# Replacements in a minibinder against a bacterial NIPSNAP domain-containing protein

Target sequence: MSEEANVIQELRIYRFHPGQKKTFLKEFRKARLFMKKYGVTFVAAWENPDRDDEFIWMRSFADAKAREKAIEAYYGSPEWQKIVGRIRPTIRRREVRVMKELKVPARG

Starting minibinder: SLYEKLITYFDNVEKDVDEGFKKVSSKDPEKIEYLSLKKWYLELKKDGNPSDETVKEFKKKLIEFFNV

Modelled complex:
């Protein structure tokens, strides 16, 4: 069993209170500076072209144990504590998908 | 102790989070959830010695709420 088979990824979809996306992004960019330090691997982020108050991003962990450890360390960190009061209230709705790769090869 | 760490965490963020939710509607589900969590924090702080199971459940809810 390969170590890639244990990778856990999260797709995270946020919708903001009116006018709050800019505030969220300002604080999220600060969070990017310390994510890796606490075991959170940033994968990518996207916007929805049809919804200007939406933010989509993905993060990755080596396995379920790494995920649990990283979440605890990151959200308990002093760096997170300094930004949480500004970033958390911007979010009106959150959707999260915890994902493991499923190989779907083209039929050949 | 886990209890003391969680109380200190909430002590450290409460003012900033309260301020951040100030202009959010009192009917907003996220604000309601925050205020419910804050009420629980105040009850745990008043208790001073909640059970380990209660502390672990509070930790779970705290992390889930702030996991952005």
């Amino acid at each position: 069993m390969s170590e890639e088979a244990n990778v856990i990824q999260e797709l995270r979809i946020y919708r903001f209170h009116p006018g709050q996306k800019k505030t969220f992004l300002k604080e999220f960019r600060k969070a990017r500076l310390f994510m890796k330090k606490y075991g959170v691997t940033f994968v990518a982020a996207w916007e929805n072209p049809d919804r200007d108050d939406e933010f989509i991003w993905m993060r990755s962990f080596a396995d379920a144990k790494a995920r649990e450890k990283a979440i605890e360390a990151y959200y308990g960190s002093p760096e997170w504590q300094k930004i949480v009061g500004r970033i958390r209230p911007t979010i009106r709705r959150r959707e999260v998908r915890v994902m493991k790769e499923l190989k779907v090869p083209a039929r050949g | 102790s886990l209890y003391e760490k969680l109380i200190t965490y909430f002590d450290n963020v409460e003012k900033d989070v309260d301020e951040g939710f100030k202009k959010v509607s009192s009917k907003d589900p996220e604000k309601i959830e925050y205020l419910s969590l804050k009420k629980w924090y105040l009850e745990l702080k008043k208790d001073g010695n909640p059970s380990d199971e209660t502390v672990k459940e509070f930790k779970k809810k705290l992390i889930e709420f702030f996991n952005v």

All structures and binding effects here were computer predictions, not measurements.

## Trial 1: D16I and I63V

The modeled complex suggested that D16I with I63V loosened binding relative to the starting design. In the binder's first helix, I16 lay against target G85 just as the aspartate had, while the shorter V63 in the third helix lost a marginal contact with target I71. Binder N67 also lost its side-chain hydrogen bond to target R12. The pair was dropped.

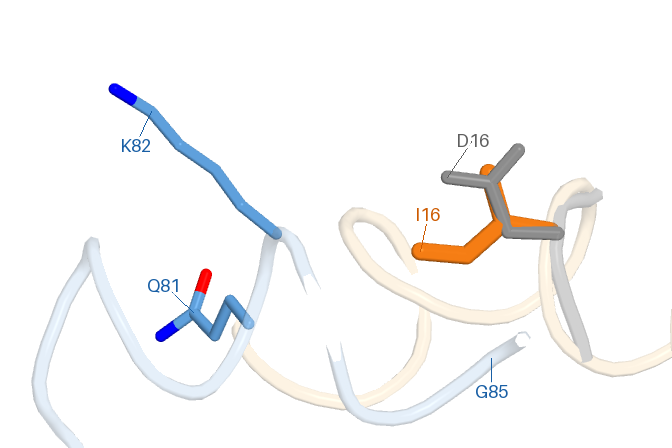
D16I near target Q81, K82 and G85, with the old side chain gray, the new one orange and target residues blue. These views use one predicted model apiece and draw its polar contacts as dashes; only those that persist from model to model count as bonds in the text.

## Trial 2: D28N

With D28N, predicted binding held steady. This binder loop residue had only grazed target H17 and R92. Asparagine settled against H17 and hydrogen-bonded to the R92 backbone, but the added contacts brought no clear benefit, and D28 stayed.

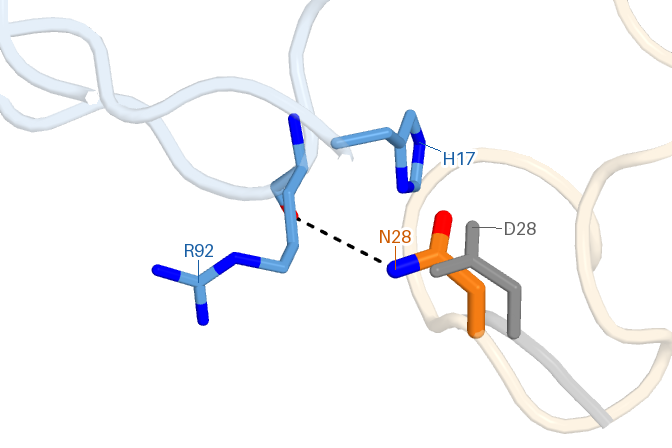
D28N beside target H17 and R92.

## Trial 3: V17R and N67Q

As far as predicted binding went, V17R with N67Q was highly detrimental. Binder R17 contacted only target G85, as valine had. In the binder's tail, N67 had hydrogen-bonded through its side chain to target R12, R59 and Y75, and the longer glutamine kept only the bond to R59. Either that loss or a new positive charge near the target's arginines could have hurt. Neither replacement was kept.

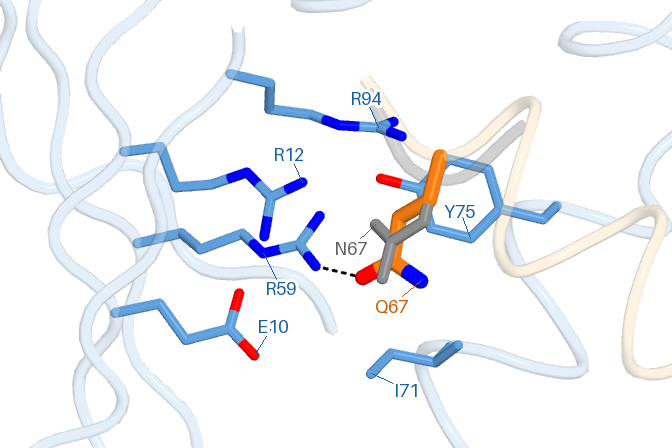
N67Q among target R12, R59, Y75 and R94.

## Trial 4: K23E and F65E

The variant carrying K23E and F65E was predicted to be a far weaker binder, and the model could not place it reliably. Binder K23 had made no lasting target contact, whereas F65 had rested against target R88 and made backbone hydrogen bonds to R88 and R94. Losing the ring was the more obvious suspect, though this discarded pair could not prove it.

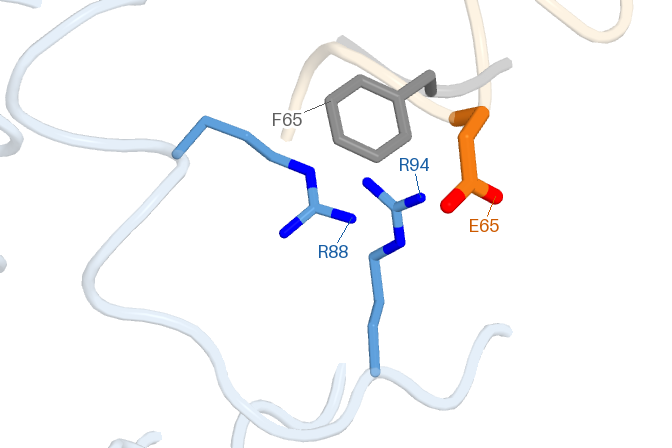
F65E with target R88 and R94.

## Trial 5: V17M

V17M strongly favored complex formation in the model. Valine had reached only target G85, but methionine spread across V84, G85, R88 and P89, and neighboring binder D16 gained a salt bridge to target R86. The flexible, nonpolar side chain probably helped here by covering more of the target helix. This became the working design.

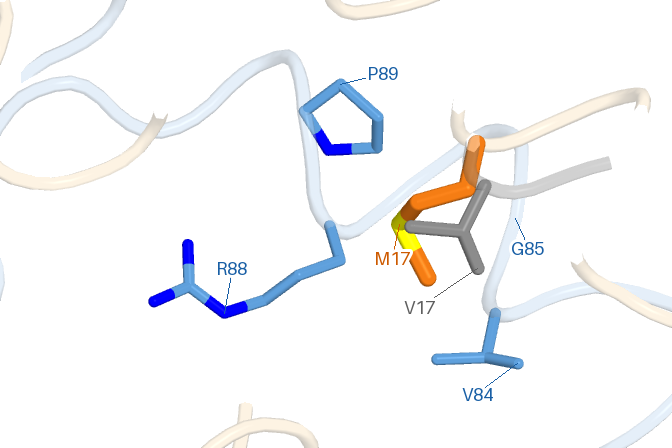
V17M against target V84, G85, R88 and P89.

## Trial 6: D16M and E64I

Modeling suggested that D16M with E64I greatly loosened binding compared with the working design. Binder M16 touched target K82 and G85 but gave up the R86 salt bridge, and binder M17 slipped off target P89. In the third helix, I64 kept the backbone hydrogen bond to target R94. The damage could not be assigned to one replacement, and both were dropped.

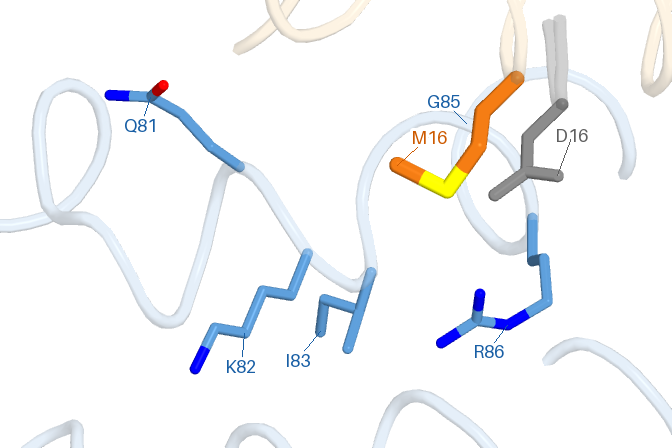
D16M near target K82, G85 and R86.

## Trial 7: N12H

N12H left modeled binding about level. In the binder's first helix, histidine kept asparagine's contact with target Q81 but not its hydrogen bond, suggesting that this bond mattered little. The working design retained N12.

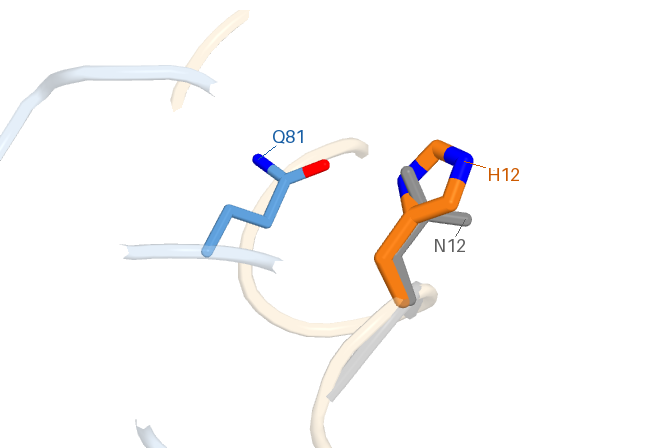
N12H beside target Q81.

## Trial 8: G20M and N67Y

For predicted binding, G20M with N67Y was detrimental. Binder M20 firmed up a faint first-helix contact with target P89. Y67 leaned on target I71 and Y75 but lost asparagine's side-chain hydrogen bonds to R12, R59 and Y75. A bulky ring may have suited this polar spot poorly, although G20M could also have contributed. Neither was carried forward.

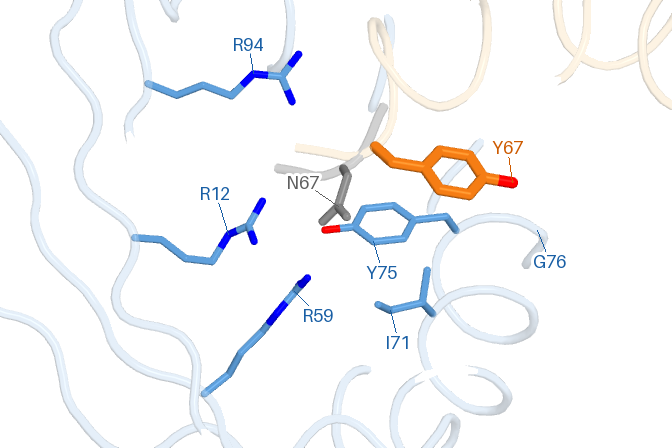
N67Y among target R12, R59, I71 and Y75.

## Trial 9: D16P

The D16P variant was computed to bind about as well as the working design. Proline lost the salt bridge to target R86 and only brushed G85, while binder V68 gained contacts with target Y14 and R94. The salt bridge therefore looked dispensable, though D16 stayed.

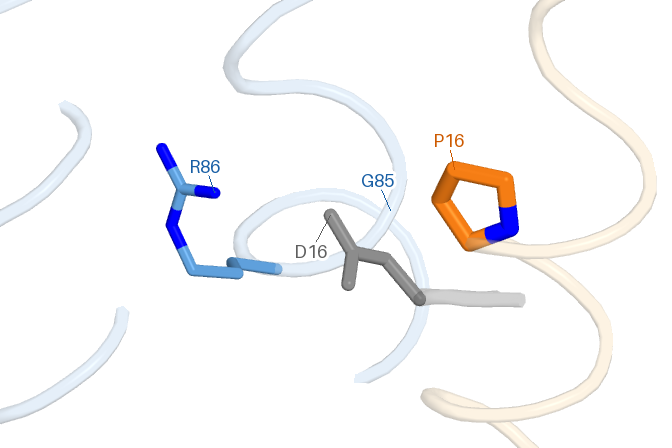
D16P near target G85 and R86.

## Trial 10: E30S and K46A

E30S with K46A was predicted to favor complex formation. In the binder's second helix, position 30 traded a salt bridge with target R88 for a hydrogen bond to H17, while staying against R92. A small hydroxyl may have fitted there better than a long acid. Position 46 had no lasting target contact before or after, but an indirect effect remained possible, since alanine suits helices. Both entered the working design.

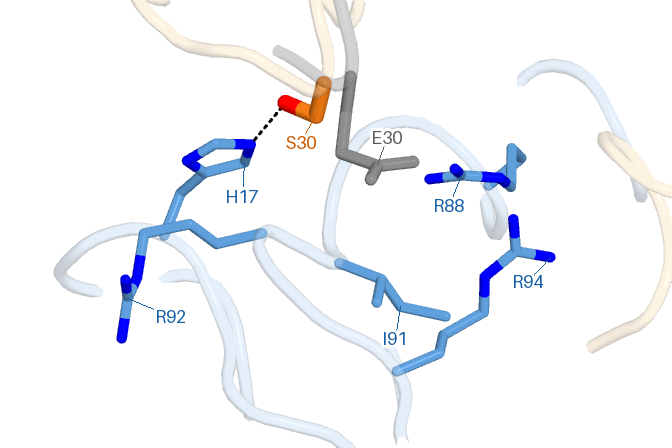
E30S among target H17, R88 and R92.

## Trial 11: K59Y and V68A

The modeled complex suggested that K59Y with V68A left binding essentially unchanged. Binder Y59, in the third helix, gave up a salt bridge to target E72. The terminal V68 had nestled among target Y14, F24, W80, I87, R88 and I91, and alanine kept only W80 and a backbone hydrogen bond to Y75. The contacts did not explain why these losses cost so little. The pair was not adopted.

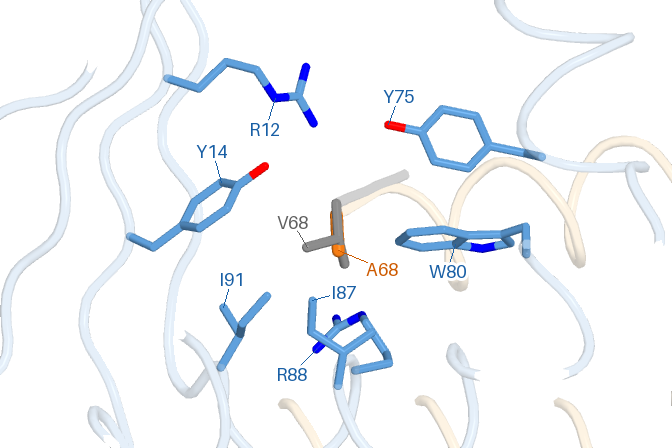
V68A among target Y14, Y75, W80, I87, R88 and I91.

## Trial 12: F65M

With F65M, binding dropped in the model. Methionine preserved the backbone hydrogen bonds to target R88 and R94 and still touched R88, though binder M17 lost contact with target V84. A flat ring may have supported the arginine better than a flexible chain, which would also fit the F65E result. F65 stayed.

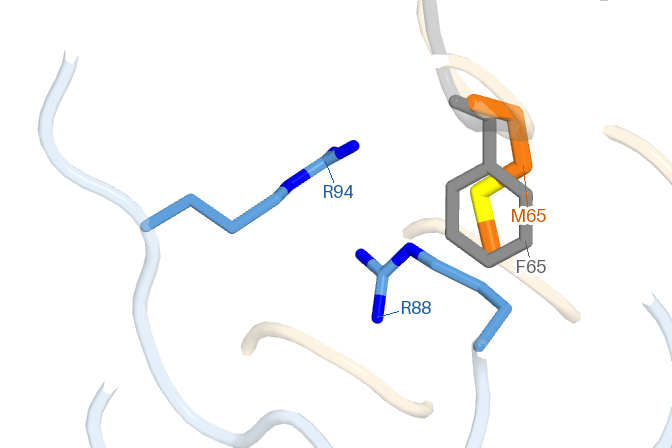
F65M beside target R88 and R94.

## Trial 13: Y9H

Y9H was detrimental to predicted binding. In the binder's first helix, histidine still touched target G76 and Q81 but lost tyrosine's hydrogen bond to the Y75 backbone. Its shorter reach or smaller surface may have been responsible, and Y9 was retained.

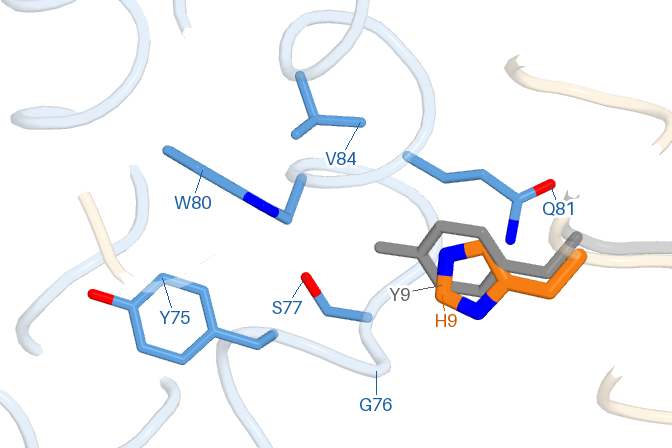
Y9H near target Y75, G76 and Q81.

## Trial 14: N67D

As a variant of the working design, N67D was a weaker predicted binder. Aspartate formed a salt bridge with target R59 but lost the side-chain hydrogen bonds to R12 and Y75. Unlike asparagine, it cannot donate a side-chain hydrogen bond, and its charge is costly to shield from water, either of which might have mattered. N67 stayed.

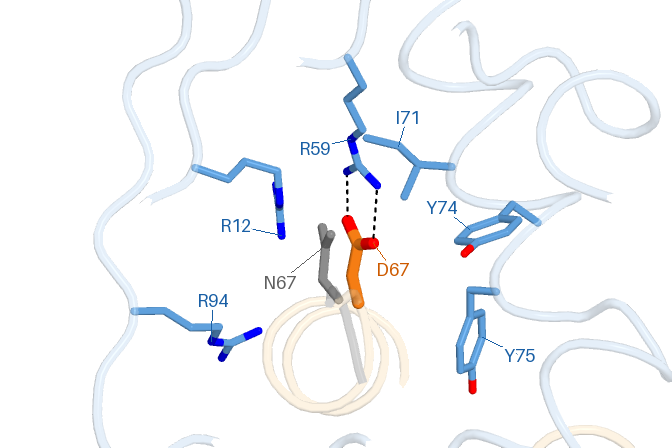
N67D among target R12, R59, Y75 and R94.

## Trial 15: E64Q

E64Q left complex formation about the same in the model. Binder position 64 bonded to target R94 through its backbone before and after, so the side-chain charge apparently counted for little. The replacement was not kept.

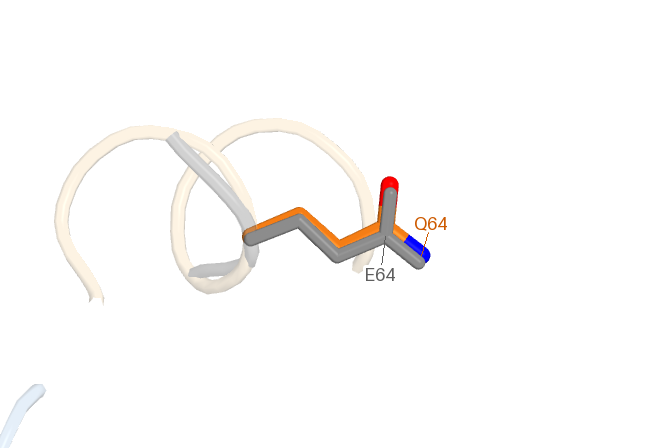
E64Q, with no target residue close enough to be drawn.

## Trial 16: D11S and Y41F

Modeling suggested that D11S with Y41F loosened binding. These positions, in the binder's first and second helices, had no lasting target contact in either form. Binder V68 lost touch with target F24 and binder F66 gained W80, but the contacts gave no clear explanation. Both replacements were dropped.

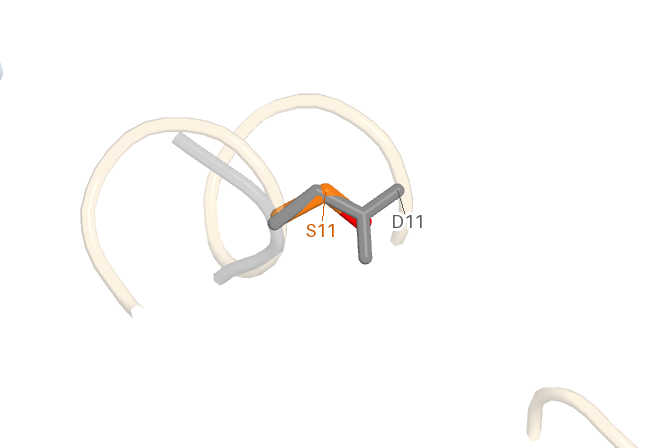
D11S, with no target residue near enough to be shown.

## Trial 17: M17A and F21Y

With M17A and F21Y together, predicted binding rose. Binder A17 gave up methionine's broad contact and made a backbone-to-backbone hydrogen bond with target G85, perhaps because a small side chain let the helices approach closely. Binder Y21 lay against target P89, as phenylalanine had.

Elsewhere, binder V68 gained backbone hydrogen bonds to target R12 and Y14, while binder Y9 lost its bond to target Y75 and binder K59 its salt bridge to target E72. Neither replacement could be credited alone, and both joined the working design.

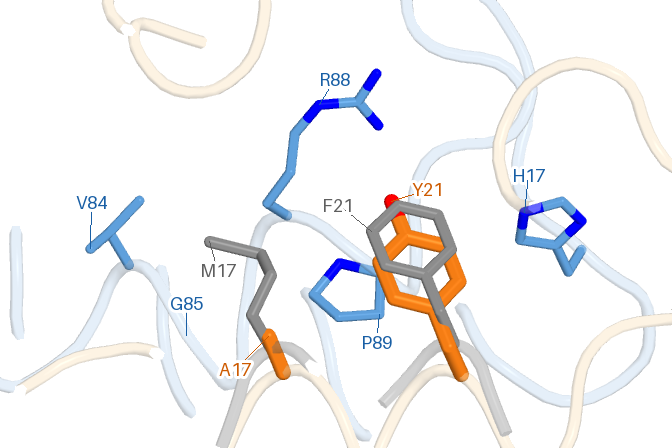
M17A and F21Y near target H17, V84, G85, R88 and P89.

## Trial 18: D16H and A17S

As far as modeled binding went, D16H with A17S was detrimental. Binder H16 exchanged the salt bridge to target R86 for a hydrogen bond, and S17 kept the backbone bond to target G85. The contacts hardly explained the decline, though serine's lower helix propensity might have played a part. The pair was discarded.

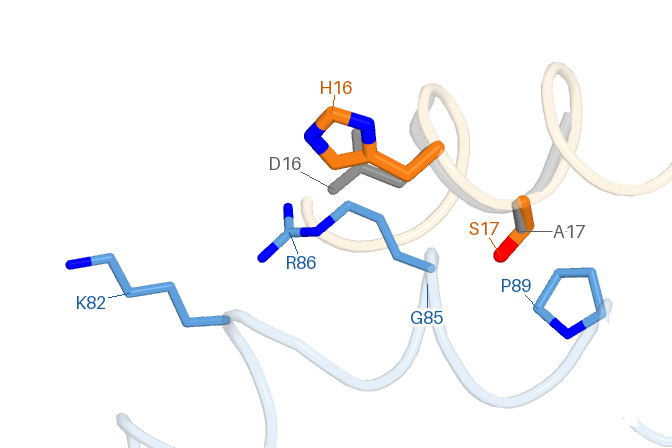
D16H and A17S near target K82, G85, R86 and P89.

## Trial 19: N67D

Made in the updated working design, N67D was again a weaker predicted binder. Here asparagine had merely rested against target Y75, whereas aspartate added salt bridges to R12 and R59 and a hydrogen bond to Y75. However, binder V68 lost its backbone hydrogen bonds to target R12, Y14 and Y75. The acid may have gained its partners at the expense of the terminal residue's fit, and it was not kept.

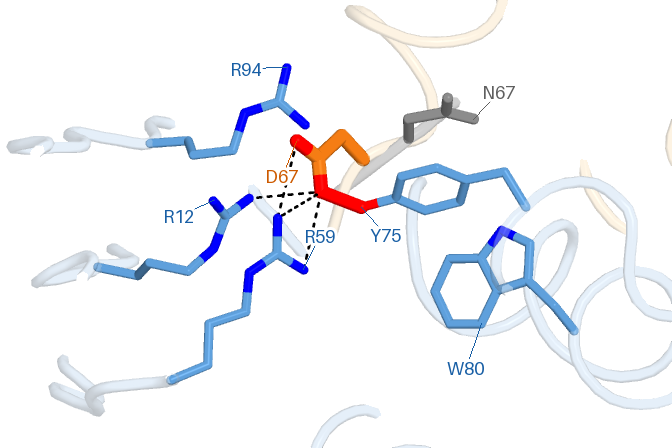
N67D among target R12, R59, Y75, W80 and R94.

## The final design

The best design came from trial 17 and carried V17A, F21Y, E30S and K46A. It was predicted to bind far better than the start, with a confidently modeled interface.

Final sequence: SLYEKLITYFDNVEKDADEGYKKVSSKDPSKIEYLSLKKWYLELKADGNPSDETVKEFKKKLIEFFNV

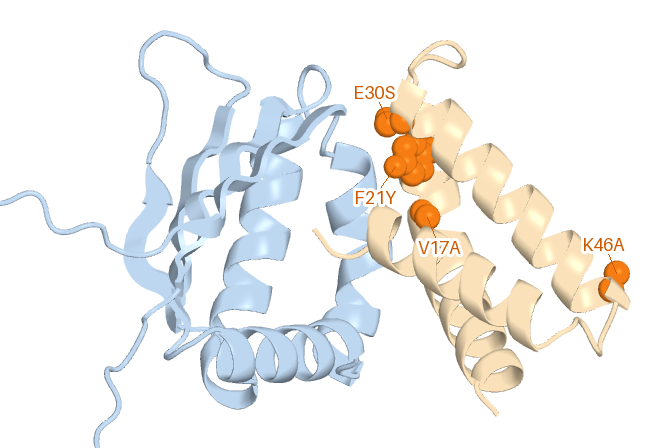
The final complex, with the target pale blue, the binder pale orange and side chains that differ from the start as orange spheres.

## What the predictions favored for this target

Much of the interface lay along the binder's first helix, facing target Q81 to P89. The predictions favored tyrosine over histidine at binder position 9 and a nonpolar residue at 17: methionine for coverage, or alanine together with Y21 against target P89. In the second helix, S30 beside target H17 was favored when paired with A46.

The binder's C-terminal residues formed the other main contact, largely through backbone hydrogen bonds to target R12, Y14, Y75, R88 and R94. Phenylalanine was preferred at 65 against target R88, and F66 and V68 supplied nonpolar contacts, although A68 was tolerated alongside Y59. Position 67 did best with asparagine's short, neutral amide. Binder positions 12, 16, 28 and 64 each accepted a single replacement with little predicted effect.

The things to avoid were losing the ring at 65 and putting an acid at 67, despite the nearby target arginines. Larger residues at 67 and polar ones at 17 also fared poorly, though only in paired trials. Salt bridges alone were a poor guide to predicted binding.